# Antibody swaps against the transcription factor Pcc1

The target was the transcription factor Pcc1 from Methanomicrobiales, possibly a single domain of it: MSSETSDVHEAVFRFMPDEPRLIYAAVLPELEDIGRSSASLSLDEDGCLTLSITGEDVPALRAALNTYLRLVMIAEEMQEVILP

The starting antibody Fv, with its heavy chain (HC) and light chain (LC) each numbered sequentially, was: VH: QVQLVQSGGEVKKPGASVKVSCKASGYGFDILPISWVRQAPGQGLEWMGWIVILIGKSNYEQKFQGRVTMTTDTSTGTAYMELRSLTSDDTAVYYCARGLQVKGSPPIPGVLGVWGQGTTVTVSS VL: DIQLTQSPDSLAVSLGERATINCKSSQSLFHRAHKKNALAWYQQKPGQPPKLLIYWASTRASGVPDRFSGSGSGTDFTLTISSLQAEDVAVYYCQQALRYPLTFGGGTKVDIK

Predicted structure:
């Protein structure tokens, strides 16, 4: 197998949810390595979340996007149920 | 400044349950996962699961599924770990530990940067 | 699950000499998003909780003396104490932080010869 994998197979999402601490708390512990891809999540002092997703190649990146963005969506749904 | 303070040691009979508390304070105490790790006498470290105080969400290691319940009290910043149906094999020191947060870096929840002092649980007939 | 094997189980080293502890992982610990290996080292003295020494395979935690260093990548990792001091007598554990369940090596007891 060739070793043409590069650092350019990345996607970065920056977003400002209504309840950033809840989204952060719900998503961060679920960021498991999924084989050929992985992610990191940070929360800045302005409430901006940065989700960085890295794949070994483009197909791995696409699969990772589907996985990690789904986690954010589920966390947003939990936010609507849990918070008063 | 981050601190984890655990409840005192306990002696239990086989078949009983134990509930250990871990009061967390300092930056990120409620949004970073708190892991529970145990250590039997003279043995290594065994991860049991994590819980996030703010949302009460937990994940248990498969070995403990069905016997462990982790809960929180957000108002006091306290995490709890309850282990049921105790046997002598559950005699151990139980630690809570929080994921590492370094300024200027994304947090590393699986790296245990801050540890509680430990709670000794002895199970004897 | 990712298994970690430490070697040796115990080690006796003269004061001021080098101590070397190895940790081998059943799977690569490379974290693509962080671009680092998700391996940590802990020191545990009798009656105390573990103390974080090294994370990301080679980064020293705050307050850890520079005689402690970590190296390695992929599946093979090493903790080195360049000049053993009396206060370094402890059990040392490696731990992978790549995937749940978090797993630890079996430990290496370091004593003074």
């Amino acid at each position: 197998m060739s070793s043409e994998t590069s650092d350019v197979h990345e996607a970065v999402f920056r977003f400002m949810p209504d309840e950033p601490r809840l989204i952060y708390a719900a998503v961060l512990p679920e960021l498991e390595d999924i084989g050929r891809s992985s992610a990191s999540l940070s929360l800045d002092e302005d409430g901006c979340l940065t989700l960085s997703i890295t794949g070994e190649d483009v197909p791995a990146l696409r699969a990772a996007l589907n996985t990690y963005l789904r986690l954010v969506m589920i966390a947003e749904e939990m936010q609507e149920v849990i918070l008063p | 400044q981050v601190q984890l303070v655990q409840s005192g040691g306990e002696v239990k009979k086989p078949g009983a349950s134990v509930k250990v508390s871990c009061k967390a304070s300092g930056y990120g105490f409620d949004i970073l996962p708190i892991s529970w790790v145990r250590q039997a006498p003279g043995q290594g470290l065994e991860w049991m699961g994590w819980i996030v105080i703010l949302i009460g969400k937990s994940n248990y290691e498969q070995k403990f599924q069905g016997r462990v319940t982790m809960t929180t009290d957000t108002s006091t910043g306290t995490a709890y770990m309850e282990l049921r149906s105790l046997t002598s094999d559950d005699t151990a020191v139980y630690y809570c530990a929080r994921g590492l947060q370094v300024k200027g870096s994304p947090p590393i929840p699986g790296v245990l940067g801050v540890w509680g002092q430990g709670t000794t649980v002895t199970v004897s007939s | 699950d990712i298994q970690l094997t430490q070697s040796p189980d115990s080690l006796a080293v003269s004061l001021g000499e080098r101590a070397t502890i190895n940790c081998k992982s059943s799977q690569s610990l490379f974290h693509r998003a962080h671009k680092k290996n998700a391996l940590a080292w802990y020191q545990q003295k009798p009656g105390q909780p573990p103390k974080l020494l090294i994370y990301w395979a080679s980064t020293r935690a705050s307050g850890v003396p520079d005689r402690f260093s970590g190296s390695g990548s992929g599946t093979d990792f090493t903790l080195t104490i360049s000049s053993l001091q009396a206060e370094d007598v402890a059990v040392y554990y490696c731990q992978q932080a790549l995937r749940y369940p978090l797993t630890f090596g079996g430990g290496t007891k370091v004593d003074i010869k």

All structures and effects described here came from a predictive model rather than measurement, so real binding may differ.

## LC L98V

The first variant, LC L98V, left predicted affinity about the same. Leu98, in CDR-L3, rested against target Asp33, and the shorter valine did too, while HC Ile55 gained a contact with target Ile82. Either side chain seemed able to cover this spot. The starting design remained the parent, the best so far and the basis for the next swap.

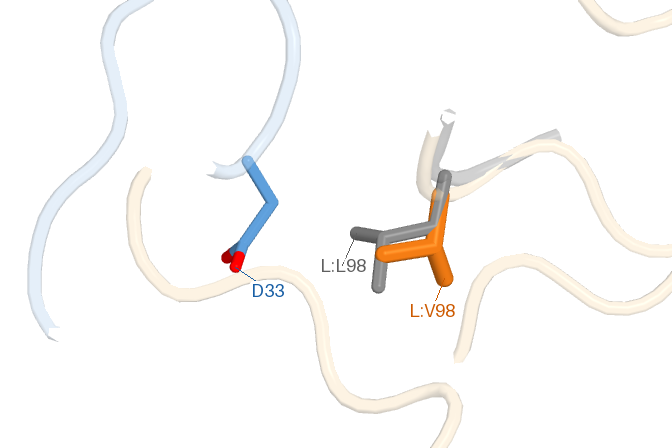
LC L98V beside target Asp33, with the old side chain in gray, the new one in orange and target residues in blue. Throughout, dashed lines are the polar contacts of just the one model drawn; some don't hold up in repeat predictions, and the text doesn't count them.

## LC R99D

LC R99D was predicted to diminish binding. In the parent, this CDR-L3 arginine formed a salt bridge with target Asp33 and a hydrogen bond to its backbone. With aspartate, the antibody could not be placed reliably on the target. Putting a negative charge beside an acidic loop probably turned attraction into repulsion, and Arg99 was kept.

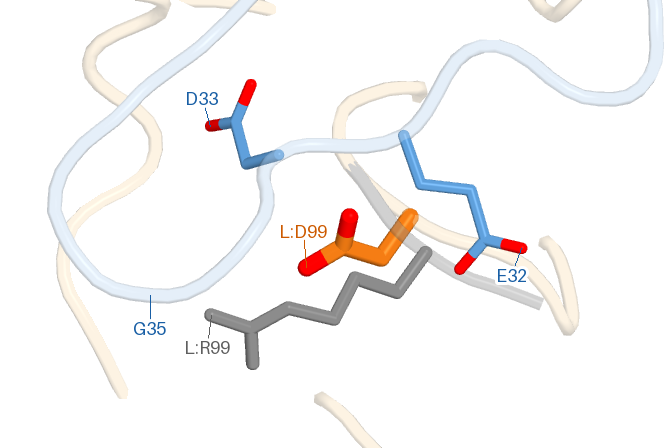
LC R99D with target Glu32, Asp33 and Gly35.

## HC P33L

Predicted affinity decreased with HC P33L. Pro33, in CDR-H1, had lain against target Pro29, but the leucine variant gave no trustworthy binding arrangement to compare. Leucine is bulkier and lacks the ring that restrains proline's backbone, so crowding or a changed loop shape could have been responsible. The parent was unchanged.

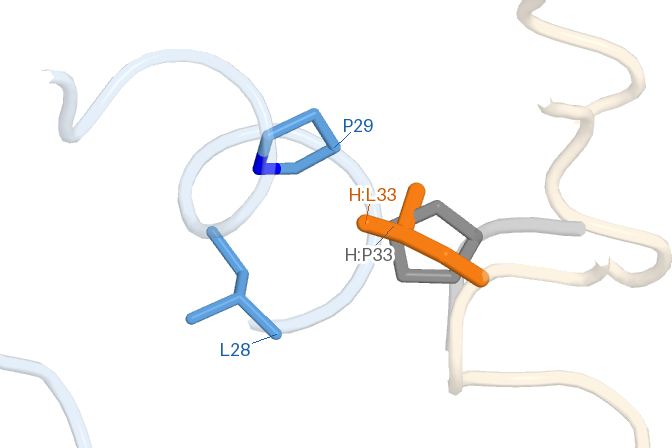
HC P33L with target Leu28 and Pro29.

## LC R32L/Y100R

The double swap LC R32L/Y100R was predicted to boost binding. In CDR-L1, Arg32 had touched target Arg36 and formed a salt bridge with Glu56. Leucine gave up that bridge but nestled against target Arg36, Ser37, Thr54 and Glu56, with a backbone hydrogen bond to Ser38.

In CDR-L3, Tyr100 had only grazed target Pro29 and Glu32, whereas arginine formed salt bridges with Glu30 and Glu32. Both changes made chemical sense, one improving the fit and the other answering an acidic patch, but their contributions could not be separated. This variant became the parent.

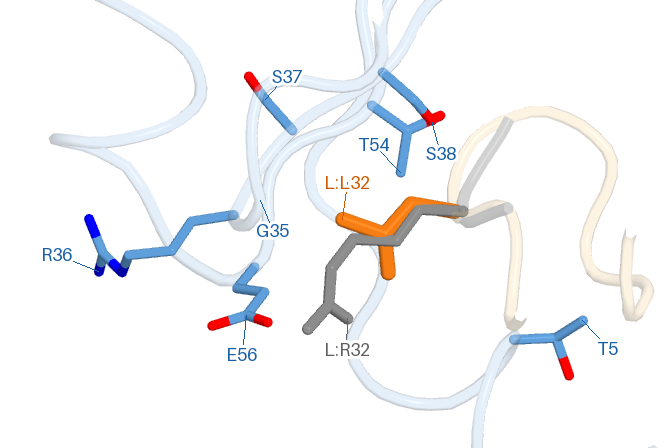
The LC R32L swap with target Arg36, Ser37, Ser38, Thr54 and Glu56.

## LC A33V

With LC A33V, the antibody was predicted to bind more tightly. Ala33, in CDR-L1, had contacted target Ser38 and Ala39. Valine lost alanine's backbone hydrogen bond to Ser38 but spread across two target strands, adding Ser40, Ser52, Ile53 and Thr54. LC His31 also gained a contact with Ser38 and a hydrogen bond to the Ala39 backbone.

The small branched side chain probably filled space that alanine had left empty. That apparently outweighed losses elsewhere, including the salt bridge between LC Lys35 and target Glu10 and the contact between HC Pro107 and target Leu28. Val33 was carried forward.

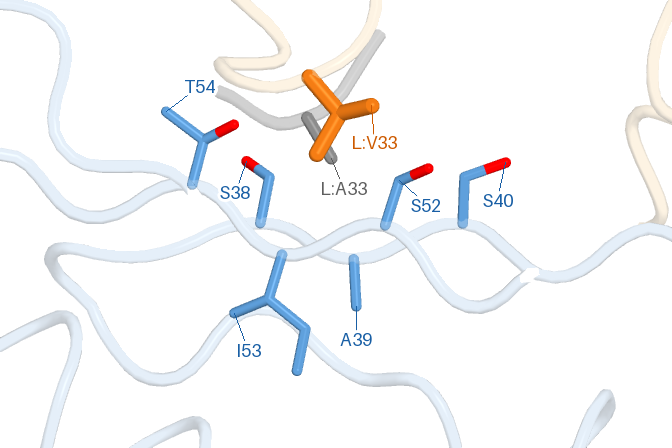
LC A33V with target Ser38, Ala39, Ser40, Ser52, Ile53 and Thr54.

## LC L32I

LC L32I was predicted to be very harmful. Leucine lay against target Ser37, Ser38 and Thr54 and made a backbone hydrogen bond to Ser38, but isoleucine kept only the Thr54 contact. LC His31 and His34 also lost their hydrogen bonds to target Ala39 and Ser40. Isoleucine is the same size as leucine but branches closer to the backbone, which may have pried CDR-L1 off the strand. Leu32 stayed.

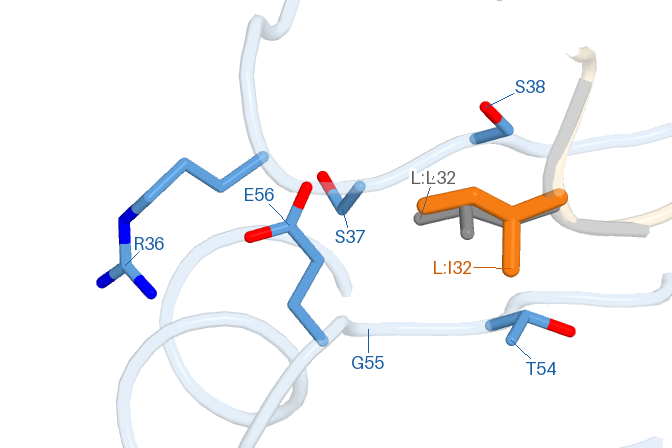
LC L32I with target Ser37, Ser38, Thr54 and Glu56.

## LC L32Y

At the same position, LC L32Y was predicted to destabilize the complex. Tyrosine preserved leucine's contacts and the hydrogen bond to target Ser38, and it reached Arg36 and Glu56 as well. LC Arg100 even gained a backbone hydrogen bond to target Glu32. These contacts did not explain the decline, a reminder that touching more residues need not mean fitting better. The parent kept leucine.

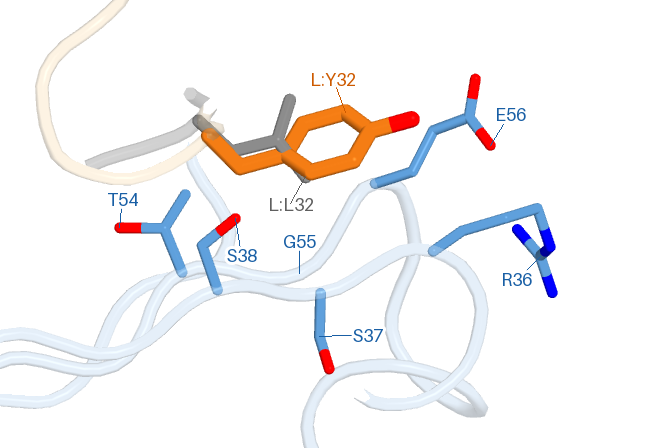
LC L32Y with target Arg36, Ser37, Ser38, Thr54 and Glu56.

## HC K57R

HC K57R was predicted to be harmless, though it brought no gain. Lys57, in CDR-H2, formed a salt bridge with target Glu30, while arginine merely brushed Ala26 and Glu30. That particular bridge may have mattered little, perhaps because the positive charge remained nearby and LC Arg100 also paired with Glu30. Lysine was retained.

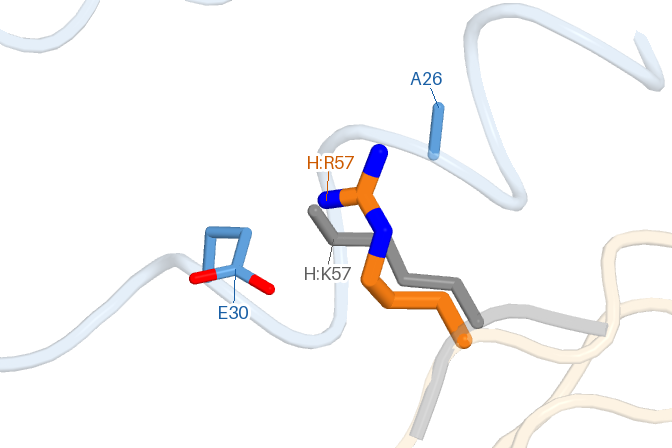
HC K57R with target Ala26 and Glu30.

## LC V33Y

Predicted affinity decreased sharply with LC V33Y. Tyrosine touched target Ser40 and Ser52 and made hydrogen bonds to Ser38 and Ser52, but it gave up valine's contacts with Ala39, Ile53 and Thr54. Its neighbors LC His31 and Leu32 lost their hydrogen bonds to the target strand. The ring was probably too large to let the loop sit flat, and Val33 stayed.

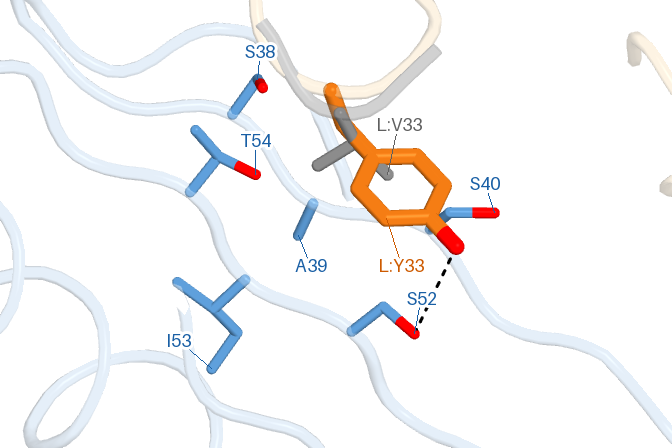
LC V33Y with target Ser38, Ala39, Ser40, Ser52, Ile53 and Thr54.

## LC H31Y

The LC H31Y variant was predicted to bind more weakly. Histidine, in CDR-L1, touched target Ser38 and hydrogen-bonded to the Ala39 backbone. Tyrosine lost that bond and leaned toward target Glu32 and Asp33, while LC Leu32 switched its backbone hydrogen bond from Ser38 to Asp33. The loop appeared to have slid away from the strand, a cost that renewed HC contacts with target Leu28 and Pro29 did not offset. The swap was dropped.

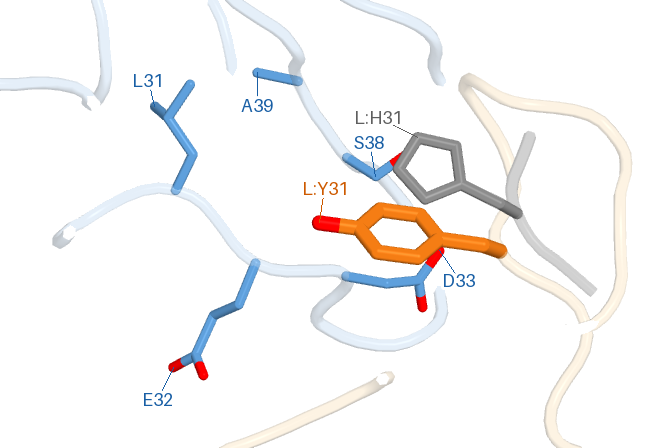
LC H31Y with target Glu32, Asp33, Ser38 and Ala39.

## HC P107V

In CDR-H3, HC P107V was predicted to stabilize the complex. Proline had only skimmed target Tyr24 and Leu41, and valine was similarly loose against Tyr24 and Leu28. Elsewhere, HC Pro33 regained its contact with target Pro29. Removing proline's backbone restraint may have let the heavy chain settle, although the direct contacts explained little. This variant became the parent.

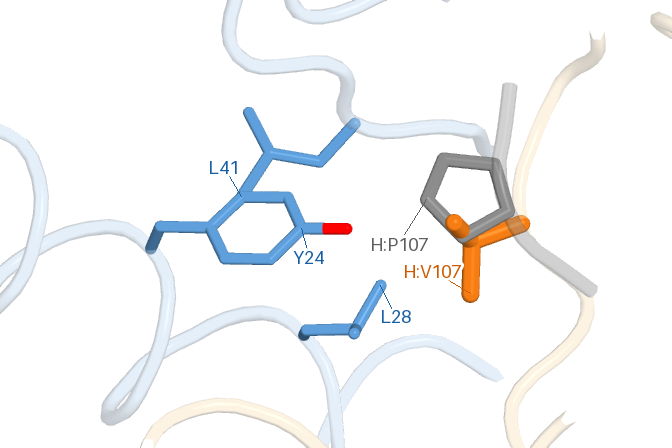
HC P107V with target Tyr24, Leu28 and Leu41.

## LC L32R/V33I

LC L32R/V33I was predicted to diminish binding greatly. Arg32 restored the salt bridge with target Glu56 and hydrogen-bonded to the Gly35 backbone, but it abandoned leucine's hold on Ser37, Ser38 and Thr54. Ile33 kept valine's contacts except Ile53. Farther away, HC Pro33 lost target Pro29, and HC Asn59 lost a hydrogen bond to Glu30. The salt bridge seemed a poor trade for strand packing, though either swap could have contributed. Neither was kept.

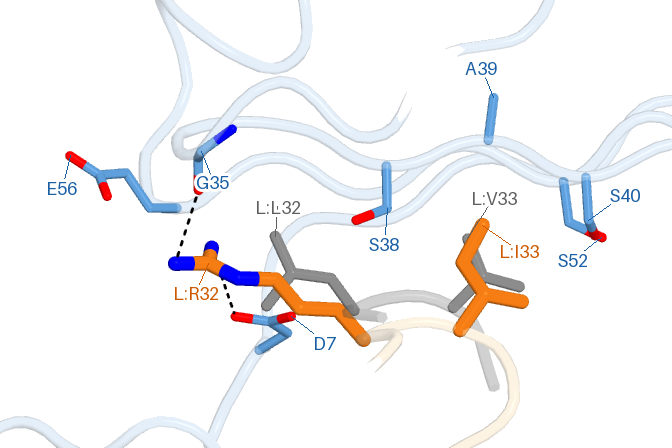
LC L32R/V33I with target Gly35, Ser38, Ala39, Ser40, Ser52 and Glu56.

## HC V52F

HC V52F was predicted to be strongly harmful. Val52, in CDR-H2, sat against Ala25 and Pro29 on the target's helical surface. With phenylalanine, no dependable model of the complex emerged. These small target residues let the antibody approach closely, probably leaving no room for an aromatic ring. Valine stayed.

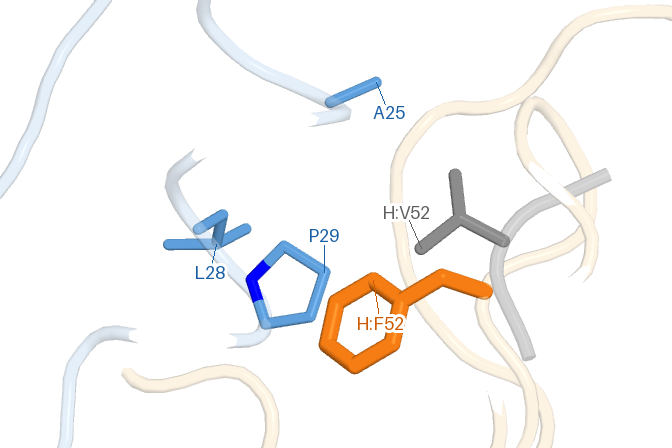
HC V52F with target Ala25, Leu28 and Pro29.

## LC V33I/R100Y

Predicted affinity decreased steeply for LC V33I/R100Y. Isoleucine touched the same target residues as valine. Tyr100 still lay against target Glu32 but lost arginine's salt bridges to Glu30 and Glu32 and its backbone hydrogen bond. LC His31 also let go of the strand, and HC Asn59 of target Glu30.

The missing charge was a plausible cause. However, both variants containing Ile33 disturbed His31, so the extra bulk there may have mattered too. The parent stood.

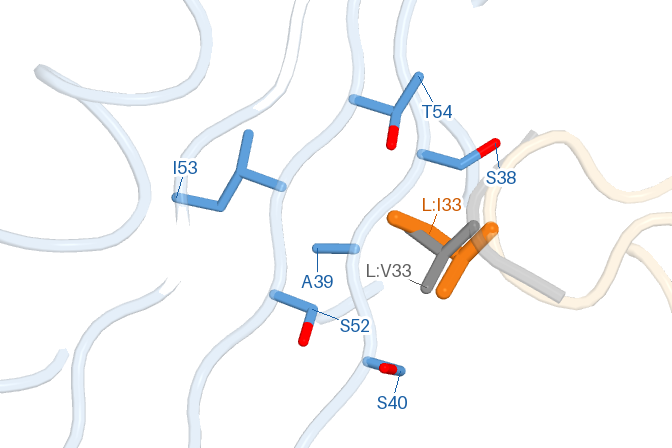
The LC V33I swap with target Ser38, Ala39, Ser40, Ser52, Ile53 and Thr54.

## HC V52M

The HC V52M variant was predicted to bind much more weakly. Methionine still touched target Ala25 and Pro29, but the damage appeared in CDR-H1, where HC Ile31, Leu32 and Pro33 lost contact with target Ala25, Tyr24 and Pro29, respectively. Together with phenylalanine, this suggested that a larger residue at position 52 wedged the heavy chain away from the target. The swap was discarded.

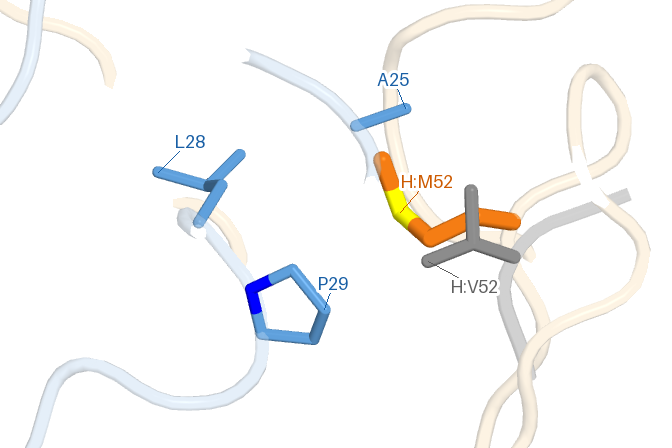
HC V52M with target Ala25, Leu28 and Pro29.

## HC K103P

HC K103P made essentially no difference to predicted binding. Neither lysine nor proline at this CDR-H3 position held a lasting contact with the target, which probably explained why such different side chains were tolerated. The parent kept Lys103.

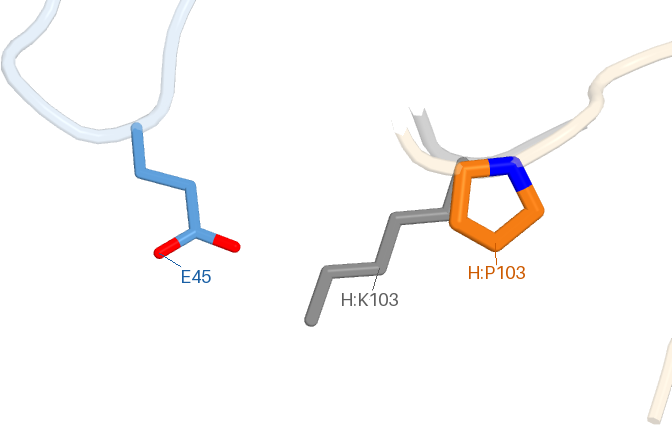
HC K103P with target Glu45.

## HC I31H/V107K

Together, HC I31H/V107K were predicted to destabilize the complex severely. Ile31, in CDR-H1, had covered target Arg21, Tyr24 and Ala25, and histidine lost Arg21. Lys107 pressed against target Leu28 more firmly than valine had, while HC Leu32 lost Tyr24. Both swaps brought polar groups to a largely nonpolar surface, which may have been costly, but neither was tested alone. Both were dropped.

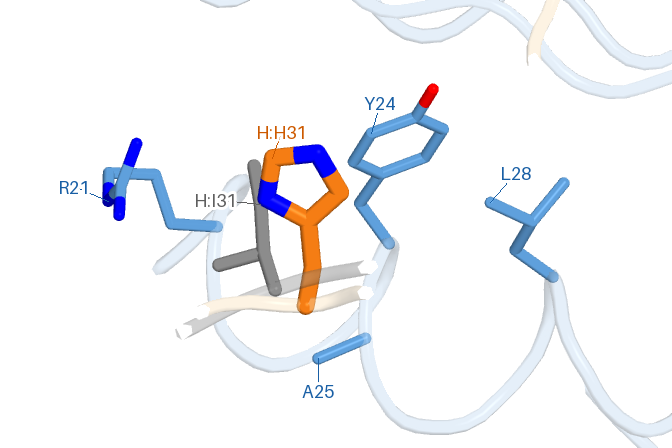
The HC I31H swap with target Arg21, Tyr24, Ala25 and Leu28.

## HC I31A/LC R100M

HC I31A/LC R100M was predicted to diminish binding substantially. The complex was too uncertain for any new contacts to be read. Alanine removed most of the side chain that had covered target Arg21, Tyr24 and Ala25, and methionine removed the charge that had paired with Glu30 and Glu32. Either loss, or both, could have been responsible, and the parent was retained.

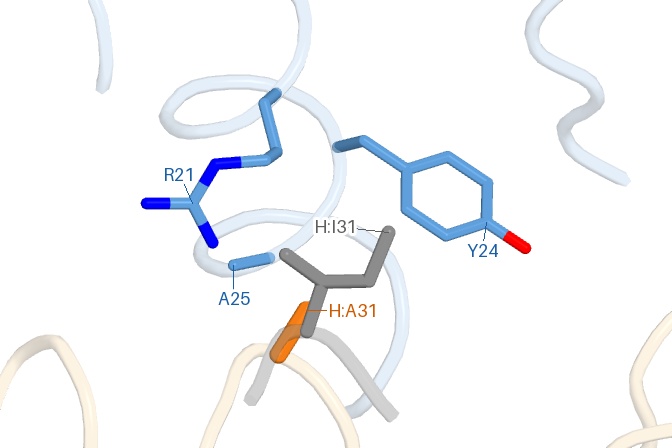
The HC I31A swap with target Arg21, Tyr24 and Ala25.

## The final design

The best design overall carried HC P107V and LC R32L/A33V/Y100R. It had a confidently modelled interface and was predicted to bind much more tightly than the starting antibody.

Its sequence was: VH: QVQLVQSGGEVKKPGASVKVSCKASGYGFDILPISWVRQAPGQGLEWMGWIVILIGKSNYEQKFQGRVTMTTDTSTGTAYMELRSLTSDDTAVYYCARGLQVKGSPVIPGVLGVWGQGTTVTVSS VL: DIQLTQSPDSLAVSLGERATINCKSSQSLFHLVHKKNALAWYQQKPGQPPKLLIYWASTRASGVPDRFSGSGSGTDFTLTISSLQAEDVAVYYCQQALRRPLTFGGGTKVDIK

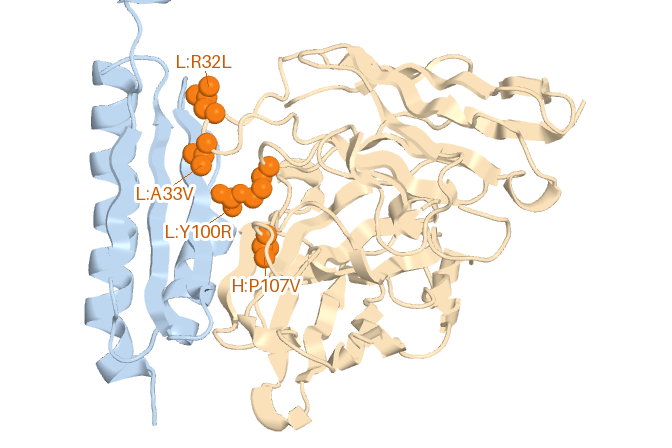
The whole final complex, with the target in pale blue, the antibody in pale orange and side chains that differ from the start as orange spheres.

## What Pcc1 wants from a binder

On the target strands, at Ser37 to Ser40 and Ser52 to Thr54, the predictions favored a close-fitting CDR-L1: histidine at LC 31, leucine at 32 and valine at 33, with hydrogen bonds to Ser38 and Ala39 intact. Tyrosine was disfavored at each of these positions, as was isoleucine at 32.

At the acidic patch of target Glu30, Glu32 and Asp33, they favored positive charge, notably LC Arg100, although that position was only ever changed alongside another. Aspartate at LC 99 was one to avoid.

On the helical surface from target Arg21 to Pro29, they favored compact nonpolar residues: HC Pro33, Val52, Val107 and, less certainly, Ile31. Larger side chains at HC 33 or 52 fared badly, whereas LC 98, HC 57 and HC 103 tolerated the swaps tried. Overall, the predictions favored side chains that fitted without displacing their neighbors, and an added contact or salt bridge was no guarantee of improvement.